The target was the phosphate regulon transcriptional regulator PhoB, from Gammaproteobacteria.

Target sequence: MILALHRVMTGDNPLDMGPTEFKLLHFFMTHPERVYSREQLLNHVWGTNVYVEDRTVDVHIRRLRKALEHSGHDRMVQTVRGTGYRFSTRF

Starting nanobody, numbered sequentially along the chain: EVQLVESGGGVVQPGGSLRLSCVASRITYRLEAVAWYRQTPGNQRDWLATIADSRLMLYADSVKGRFTVSRDNAKNTVYLQMNSLRPEDTALYYCRDDVKGYWGQGTLVTVSS

This is the structural model for those sequences.
């Protein structure tokens, strides 16, 4: 029996990611199918008193997608052009 | 109205194992992202693990390597397998559908020699 030794798993496969990617993934998993702007993601994941550019969100989305790439779950993190990002478990 | 129902709690010795189950009260309600939490008296509920419909699983550092969340979609059931239990794991355990915010009533786990 293989016990989960990592904070993130898909099936039996561990996924490694940084703490920001973990928080972002957790937020998305609990808020599926809704589109969130970069500002909304900053507020929910980084907090309301963080002075960072909206482009910081894009960097962490890219890192999250890379962390999910091996398992194919990167397809769930979708760009909605002109609006923001969405997590979808239905496709 | 949908309610979640936990089961599988009980008394177990240190080092032992338990498997908790979480189901919805309505057959037609499909569980989405289900999380497990625990609470000791006087404290806030602590998040332990989450499993999504996509089979992504997230664990708190405090329980990784000892607890495993899983789901059986045919039975519309989510499980928490708890191994290597310690007295510190004694708590009331809750499941929650984190998408809709529905809670269960809790099931008591006591780890005692």
């Amino acid at each position: 029996m293989i016990l989960a030794l990592h904070r993130v798993m898909t099936g039996d496969n561990p996924l490694d990611m940084g703490p920001t990617e973990f928080k972002l993934l957790h937020f998305f998993m609990t808020h599926p199918e809704r589109v969130y702007s970069r500002e909304q993601l900053l507020n929910h994941v980084w907090g309301t008193n963080v002075y960072v550019e909206d482009r910081t969100v894009d960097v962490h989305i890219r890192r999250l997608r890379k962390a999910l790439e091996h398992s194919g779950h990167d397809r769930m993190v979708q760009t909605v052009r002109g609006t923001g990002y969405r997590f979808s478990t239905r496709f | 109205e949908v309610q979640l129902v936990e089961s599988g709690g009980g008394v177990v010795q240190p080092g032992g194992s338990l498997r908790l189950s979480c189901v919805a009260s309505r057959i037609t309600y499909r569980l989405e992202a289900v999380a497990w939490y625990r609470q000791t008296p006087g404290n806030q509920r602590d998040w332990l693990a989450t499993i999504a419909d996509s089979r992504l699983m997230l664990y708190a550092d405090s329980v990784k390597g000892r607890f495993t969340v899983s789901r059986d979609n045919a039975k519309n059931t989510v499980y928490l397998q708890m191994n290597s239990l310690r007295p510190e794991d004694t708590a009331l355990y809750y499941c929650r559908d984190d998408v809709k915010g529905y809670w269960g009533q809790g099931t008591l786990v006591t780890v005692s020699s």

Every structure described here, and every gain, loss or lack of change in binding, was computed rather than measured.

## Mutant 1: positions 50 and 58

Thr50→Val with Leu58→Tyr was predicted to cause a large loss of affinity relative to the starting design, which served as the reference. In the binder's CDR2, Thr50 had only grazed target His26 and Met29, whereas Leu58 had packed against both, along with Val8 and Phe22. The mutant could not be placed reliably on the target. A larger, hydroxyl-bearing ring at 58 may have fitted poorly, although the two mutations were not separated.

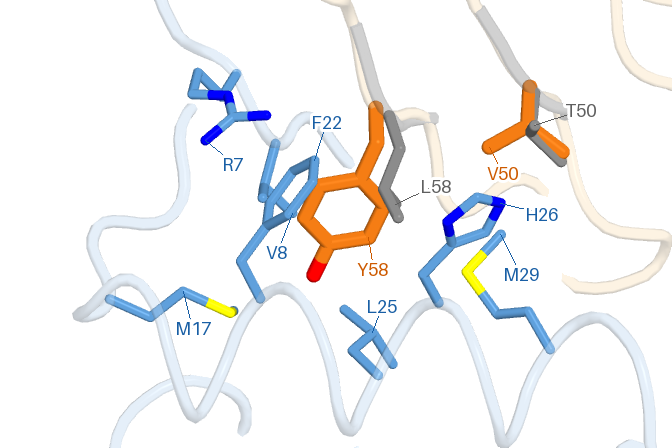
Leu58→Tyr and Thr50→Val laid onto the reference pose near target Phe22, His26 and Met29, with old side chains gray, new ones orange and target residues blue. The close-ups each come from a single predicted structure, whose polar contacts are dashed; the discussion ignores those that don't recur across predictions.

## Mutant 2: position 56

Relative to the reference, Leu56→Trp made the modelled interaction much weaker. This CDR2 leucine had rested against target Met29 and His73, and with tryptophan no dependable binding mode emerged. Both side chains are hydrophobic, so the size and rigidity of the indole were the likelier problem.

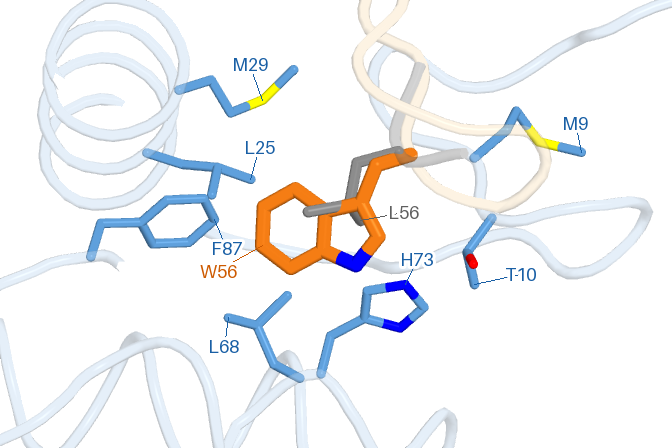
Leu56→Trp laid onto the reference pose among target Leu25, Met29, Leu68, His73 and Phe87.

## Mutant 3: position 57

The computed effect of Met57→Gln was strongly unfavorable. Met57, in CDR2, had formed a main-chain hydrogen bond with target Met9 while packing along Met9, Thr10 and Gly11. The mutant had no well-defined pose. Glutamine has a similar reach but ends in a polar amide, suggesting that this strand of the target favored a side chain that was nonpolar as well as long.

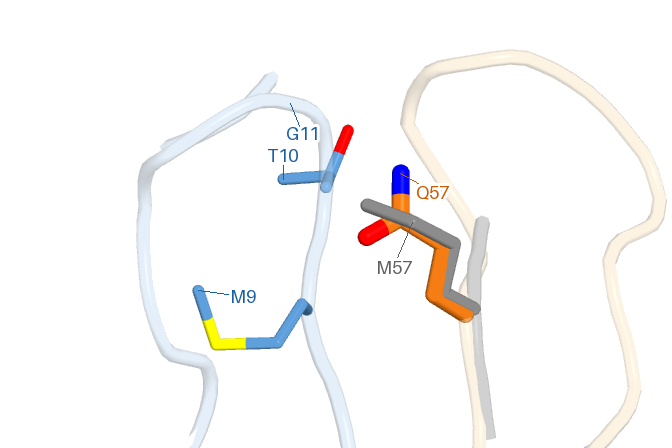
Met57→Gln laid onto the reference pose beside target Met9, Thr10 and Gly11.

## Mutant 4: positions 58 and 59

With Leu58→Asn and Tyr59→His, predicted affinity fell sharply, and the binder's placement became uncertain. Next to the hydrophobic contacts of Leu58, CDR2 residue Tyr59 had packed on target Ala4 and Arg7 and hydrogen-bonded to Arg7 through its backbone. Asparagine resembles leucine in size but is costly to bury without polar partners. That offered one explanation, though the smaller ring at 59 could also have contributed.

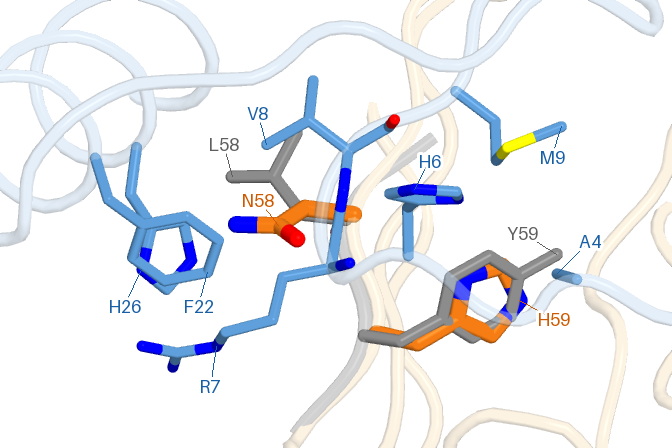
Leu58→Asn and Tyr59→His laid onto the reference pose near target Ala4, Arg7, Val8, Phe22 and His26.

## Mutant 5: positions 31 and 53

Leu31→Gly with Asp53→Ser gave a probable gain in predicted affinity, and this mutant became the reference. Position 31, in CDR1, had no persistent contact with the target before or after. In CDR2, Asp53 had likewise made none, and Ser53 only brushed target Thr89. These contacts did not explain the gain. Added loop flexibility or the removal of a negative charge might have helped, but neither mutation was tested alone.

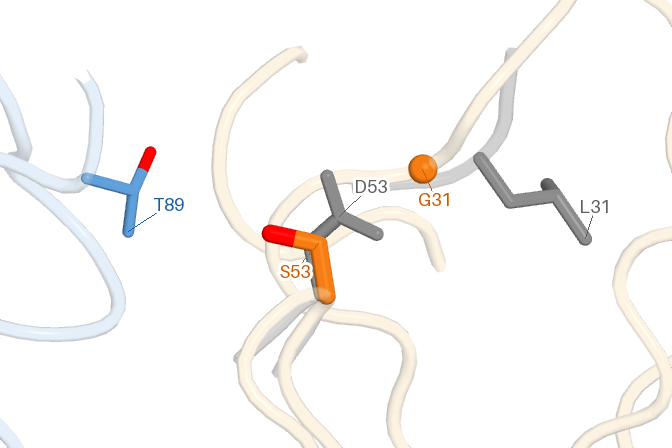
Asp53→Ser and Leu31→Gly, shown with target Thr89.

## Mutant 6: positions 32 and 99

Relative to the new reference, Glu32→Asp with Val99→Thr weakened the modelled interaction, and neither was kept. In that reference, Glu32 of CDR1 formed a salt bridge with target Arg90; the shorter aspartate lost it and only skimmed Thr89. In CDR3, Val99 had packed on target Thr30 and Pro32, whereas the more polar threonine kept just a light touch on Pro32. One backbone hydrogen bond from binder Tyr59 to target Arg7 also disappeared. Either mutation could have been responsible.

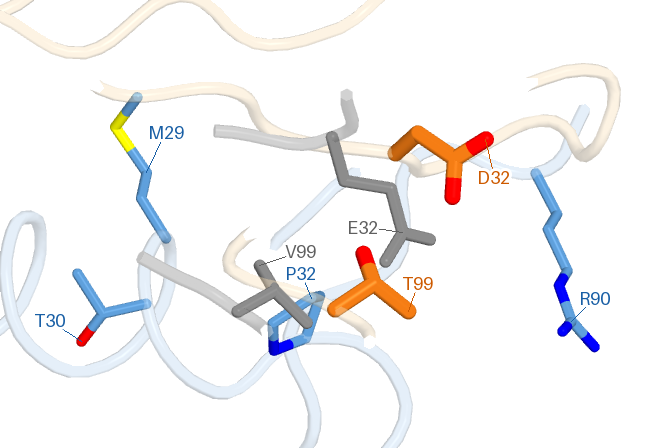
Val99→Thr and Glu32→Asp with target Met29, Thr30, Pro32 and Arg90.

## Mutant 7: position 58

For Leu58→Trp, the computed outcome was a large loss of binding. Leu58 had nestled among target Val8, Phe22, Leu25, His26 and Met29, and its replacement left no credible pose. As a single mutation, this showed that position 58 was sensitive in its own right. Together with the tyrosine and asparagine mutants, it suggested a site that required both nonpolar character and modest size.

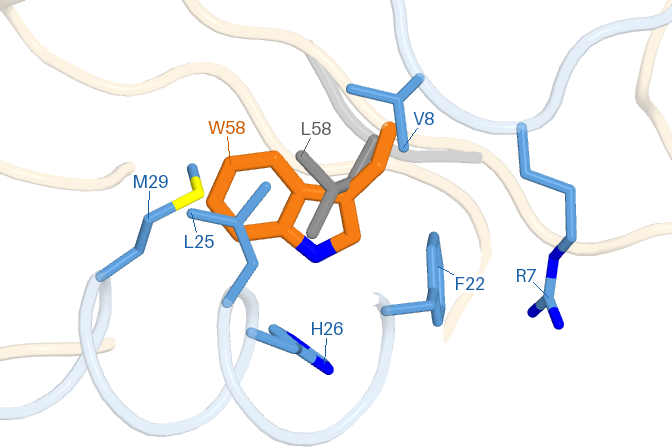
Leu58→Trp laid onto the reference pose among target Val8, Phe22, Leu25, His26 and Met29.

## Mutant 8: positions 52 and 59

With Ala52→Ile and Tyr59→Arg, predicted affinity was about maintained, and the reference stayed in place. In CDR2, Ala52 had scarcely reached target Met29, while isoleucine packed on Met29, Met76 and Phe87. Arg59 preserved both backbone hydrogen bonds to target Arg7 and added a side-chain bond to the backbone of His6, but gave up packing on Met9. Nearby, binder Ser54 bonded to target His73 through its side chain instead of its backbone and lost contact with Met76. Gains and losses may have cancelled.

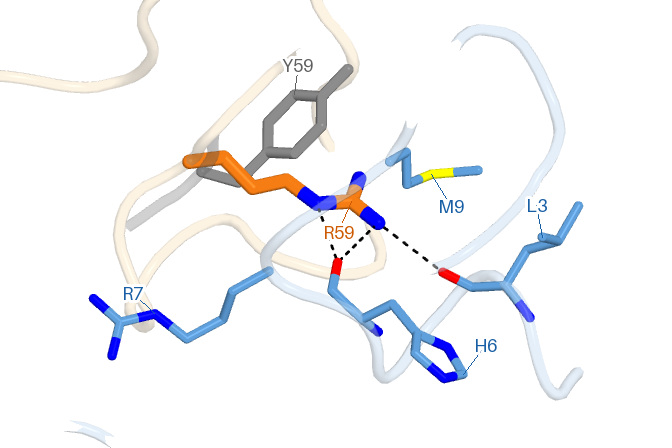
Tyr59→Arg beside target Leu3, His6, Arg7 and Met9.

## Mutant 9: positions 56 and 59

Leu56→Glu with Tyr59→Ile was expected to cost a great deal of affinity. Leu56 had lain against target Met29 and His73, and Tyr59 against Arg7 and Met9, but the mutant found no convincing position. A carboxylate in place of a packed leucine would probably be expensive to strip of water. The short, branched isoleucine might also have disturbed the pairing with Arg7, so the cause remained ambiguous.

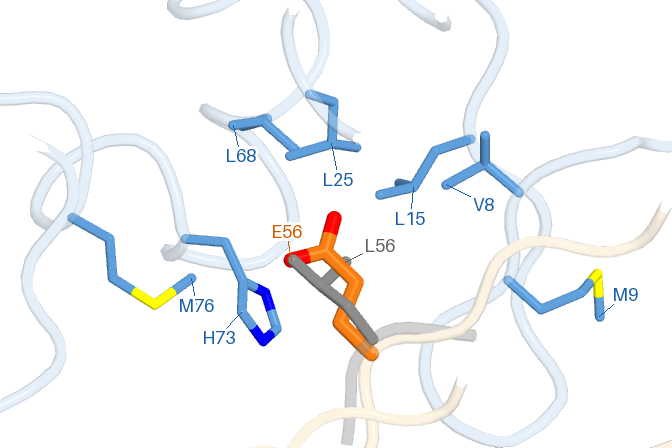
Leu56→Glu laid onto the reference pose near target Leu25, Leu68, His73 and Met76.

## Mutant 10: positions 33 and 50

Ala33→Gly with Thr50→Val left the modelled interaction neither stronger nor weaker, and the pair was not carried forward. Glycine removed a marginal CDR1 contact with target Met29, while Val50, with a methyl in place of threonine's hydroxyl, packed more fully on that residue. Binder Ser53 and Ser54 gained hydrogen bonds to target Thr89 and His73, respectively, but Tyr59 lost one to Arg7. The tolerance of Val50 here pointed to Leu58→Tyr as the likelier cause of the loss in mutant 1.

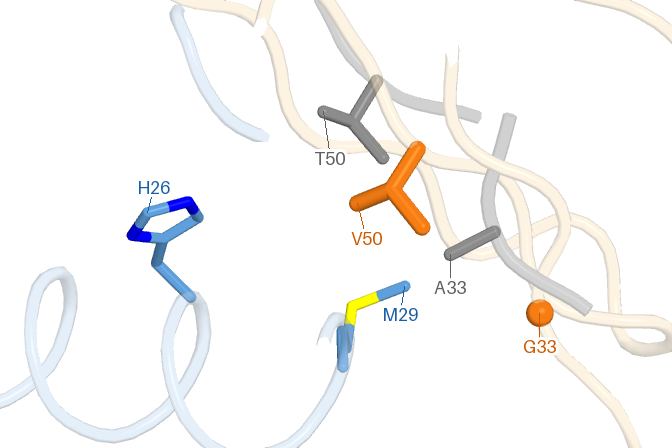
Thr50→Val and Ala33→Gly with target His26 and Met29.

## Mutant 11: positions 53 and 59

The computed effect of Ser53→Tyr with Tyr59→Trp was unfavorable, so the reference was retained. Tyr53 lost serine's light contact with target Thr89 and made no lasting one of its own. Trp59 still packed on target Arg7 and Met9 but kept only one of the backbone hydrogen bonds to Arg7, and binder Ser54 lost its backbone bond to target His73. Each bond had been lost before without a net penalty, so the bulkier residues may instead have strained CDR2.

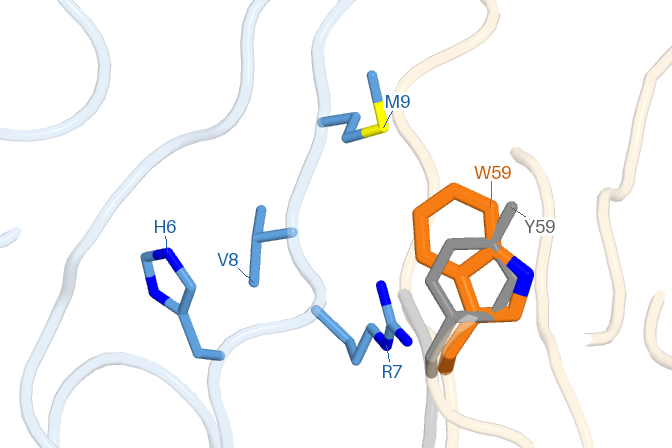
Tyr59→Trp beside target His6, Arg7, Val8 and Met9.

## Mutant 12: positions 32 and 57

With Glu32→Thr and Met57→Ile, predicted affinity worsened greatly, and the binder shifted on the target. Thr32, short and uncharged, lost the salt bridge to target Arg90. Ile57 retained the main-chain bond to target Met9 but no longer packed on Met9, Thr10 or Gly11. Although the two effects could not be separated, the glutamine and isoleucine mutants together suggested that position 57 benefited from methionine's combination of reach, flexibility and low polarity.

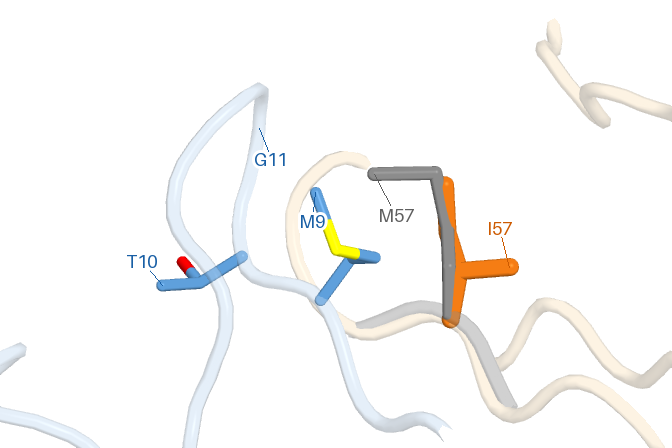
Met57→Ile beside target Met9, Thr10 and Gly11.

## Mutant 13: position 58

Leu58→Lys was predicted to bind far more weakly than the reference. The leucine's packing around target Phe22, Leu25 and Met29 gave way to a complex with no reliable arrangement. Lysine's hydrocarbon stem could in principle have supplied some packing, but its charged tip was presumably ill suited to this largely nonpolar site.

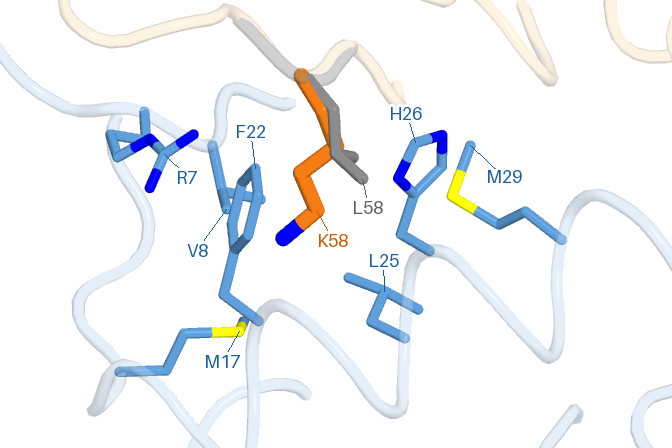
Leu58→Lys laid onto the reference pose among target Val8, Phe22, Leu25, His26 and Met29.

## Mutant 14: position 98

Relative to the reference, Asp98→Asn strengthened the modelled interaction, and this mutant became the new reference. In CDR3, Asp98 had simply packed on target Thr30. Asn98 kept that contact, added Pro32 and hydrogen-bonded to the backbone of Met29. An amide can donate a hydrogen bond to a backbone carbonyl, whereas a charged carboxylate cannot, which plausibly explained the gain. Binder Arg96 also acquired a bond to the backbone of target Thr30, and Ser54 a side-chain bond to His73.

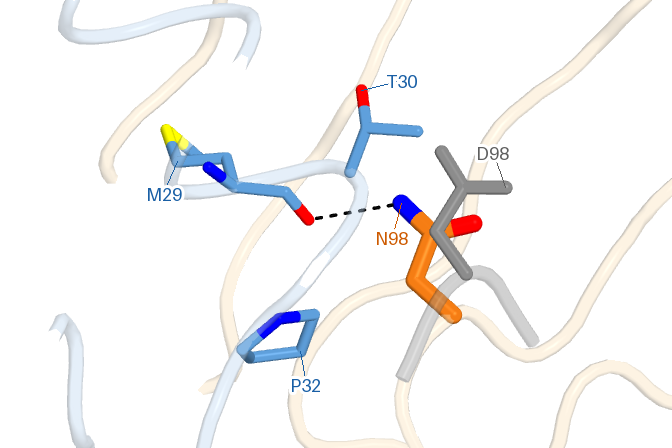
Asp98→Asn with target Met29, Thr30 and Pro32, the old binder laid onto the new pose.

## Mutant 15: position 98

Against this reference, the computed outcome of Asn98→Lys was strongly negative for binding. Lys98 still packed on target Thr30, but the bond to the Met29 backbone and the contact with Pro32 vanished, as did the bond from binder Arg96 to target Thr30. Lysine is also a donor, so the site appeared to favor one that was short and neutral.

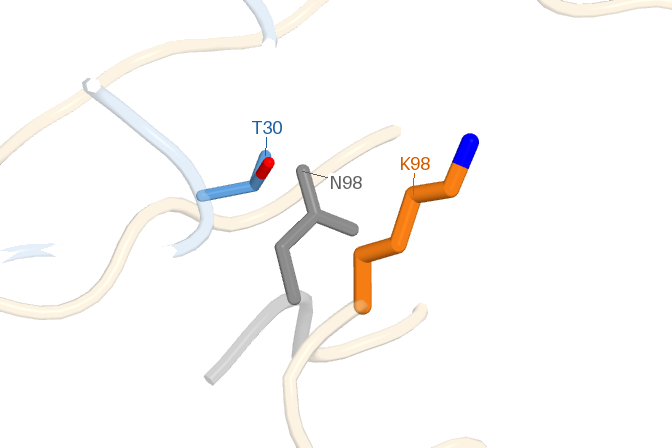
Asn98→Lys beside target Thr30, the old binder laid onto the new pose.

## Mutant 16: positions 54 and 56

With Ser54→Tyr and Leu56→Pro, predicted affinity dropped steeply, and no trustworthy pose remained. In CDR2, Ser54 had bonded to target His73 through both backbone and side chain, while Leu56 had packed among Leu25, Met29, Leu68, His73 and Phe87. Tyrosine would place its hydroxyl much farther out, and proline would both shorten the side chain and constrain the loop. Either could have disrupted the fit.

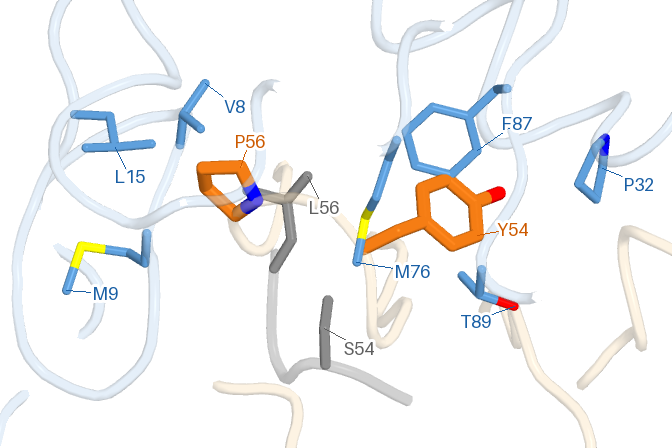
Ser54→Tyr and Leu56→Pro laid onto the reference pose near target Val8, Met9, Met76 and Phe87.

## What the predictions favored

The best design was mutant 14, which carried Leu31→Gly, Asp53→Ser and Asp98→Asn. It had a confidently modelled interface and was predicted to bind far better than the starting nanobody.

Final sequence: EVQLVESGGGVVQPGGSLRLSCVASRITYRGEAVAWYRQTPGNQRDWLATIASSRLMLYADSVKGRFTVSRDNAKNTVYLQMNSLRPEDTALYYCRDNVKGYWGQGTLVTVSS

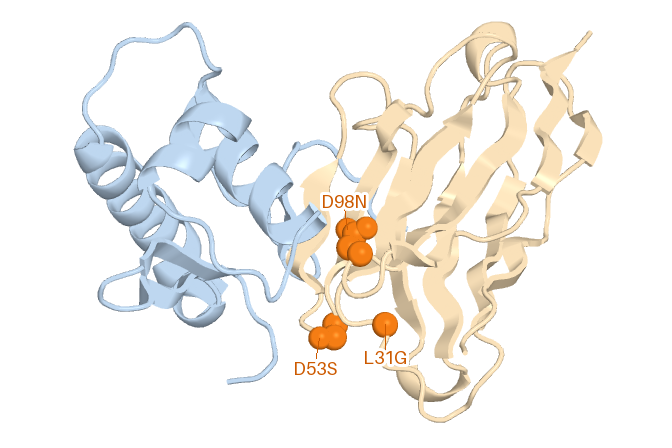
The final complex, with the target pale blue, the binder pale orange and the side chains that differ from the start as orange spheres.

The predictions favored an interface centered on CDR2. Binder positions 56 and 58 suited medium-sized aliphatic side chains, with leucine at each packing against target Leu25 and Met29. Position 57 suited a flexible methionine along target Met9 and Gly11. The backbones of binder residues 55, 57 and 59 paired with target Gly11, Met9 and Arg7, respectively. Tyrosine served at 59, and arginine was tolerated there alongside Ile52. The framework added Trp47 against target Phe22 and His26, and a salt bridge from Asp61 to target Arg7, though neither was varied.

Around this core, the clearest preference was for a short, neutral hydrogen-bond donor at 98, facing the backbone of target Met29. Evidence from paired mutations, and therefore less certain, supported glutamate at 32 to reach target Arg90, small residues at 31, 53 and 54, and valine at 99 against target Pro32. The changes to avoid, as far as the models showed, were bulky rings or charges at 56 and 58, a polar or branched replacement at 57, and a charged residue at 98.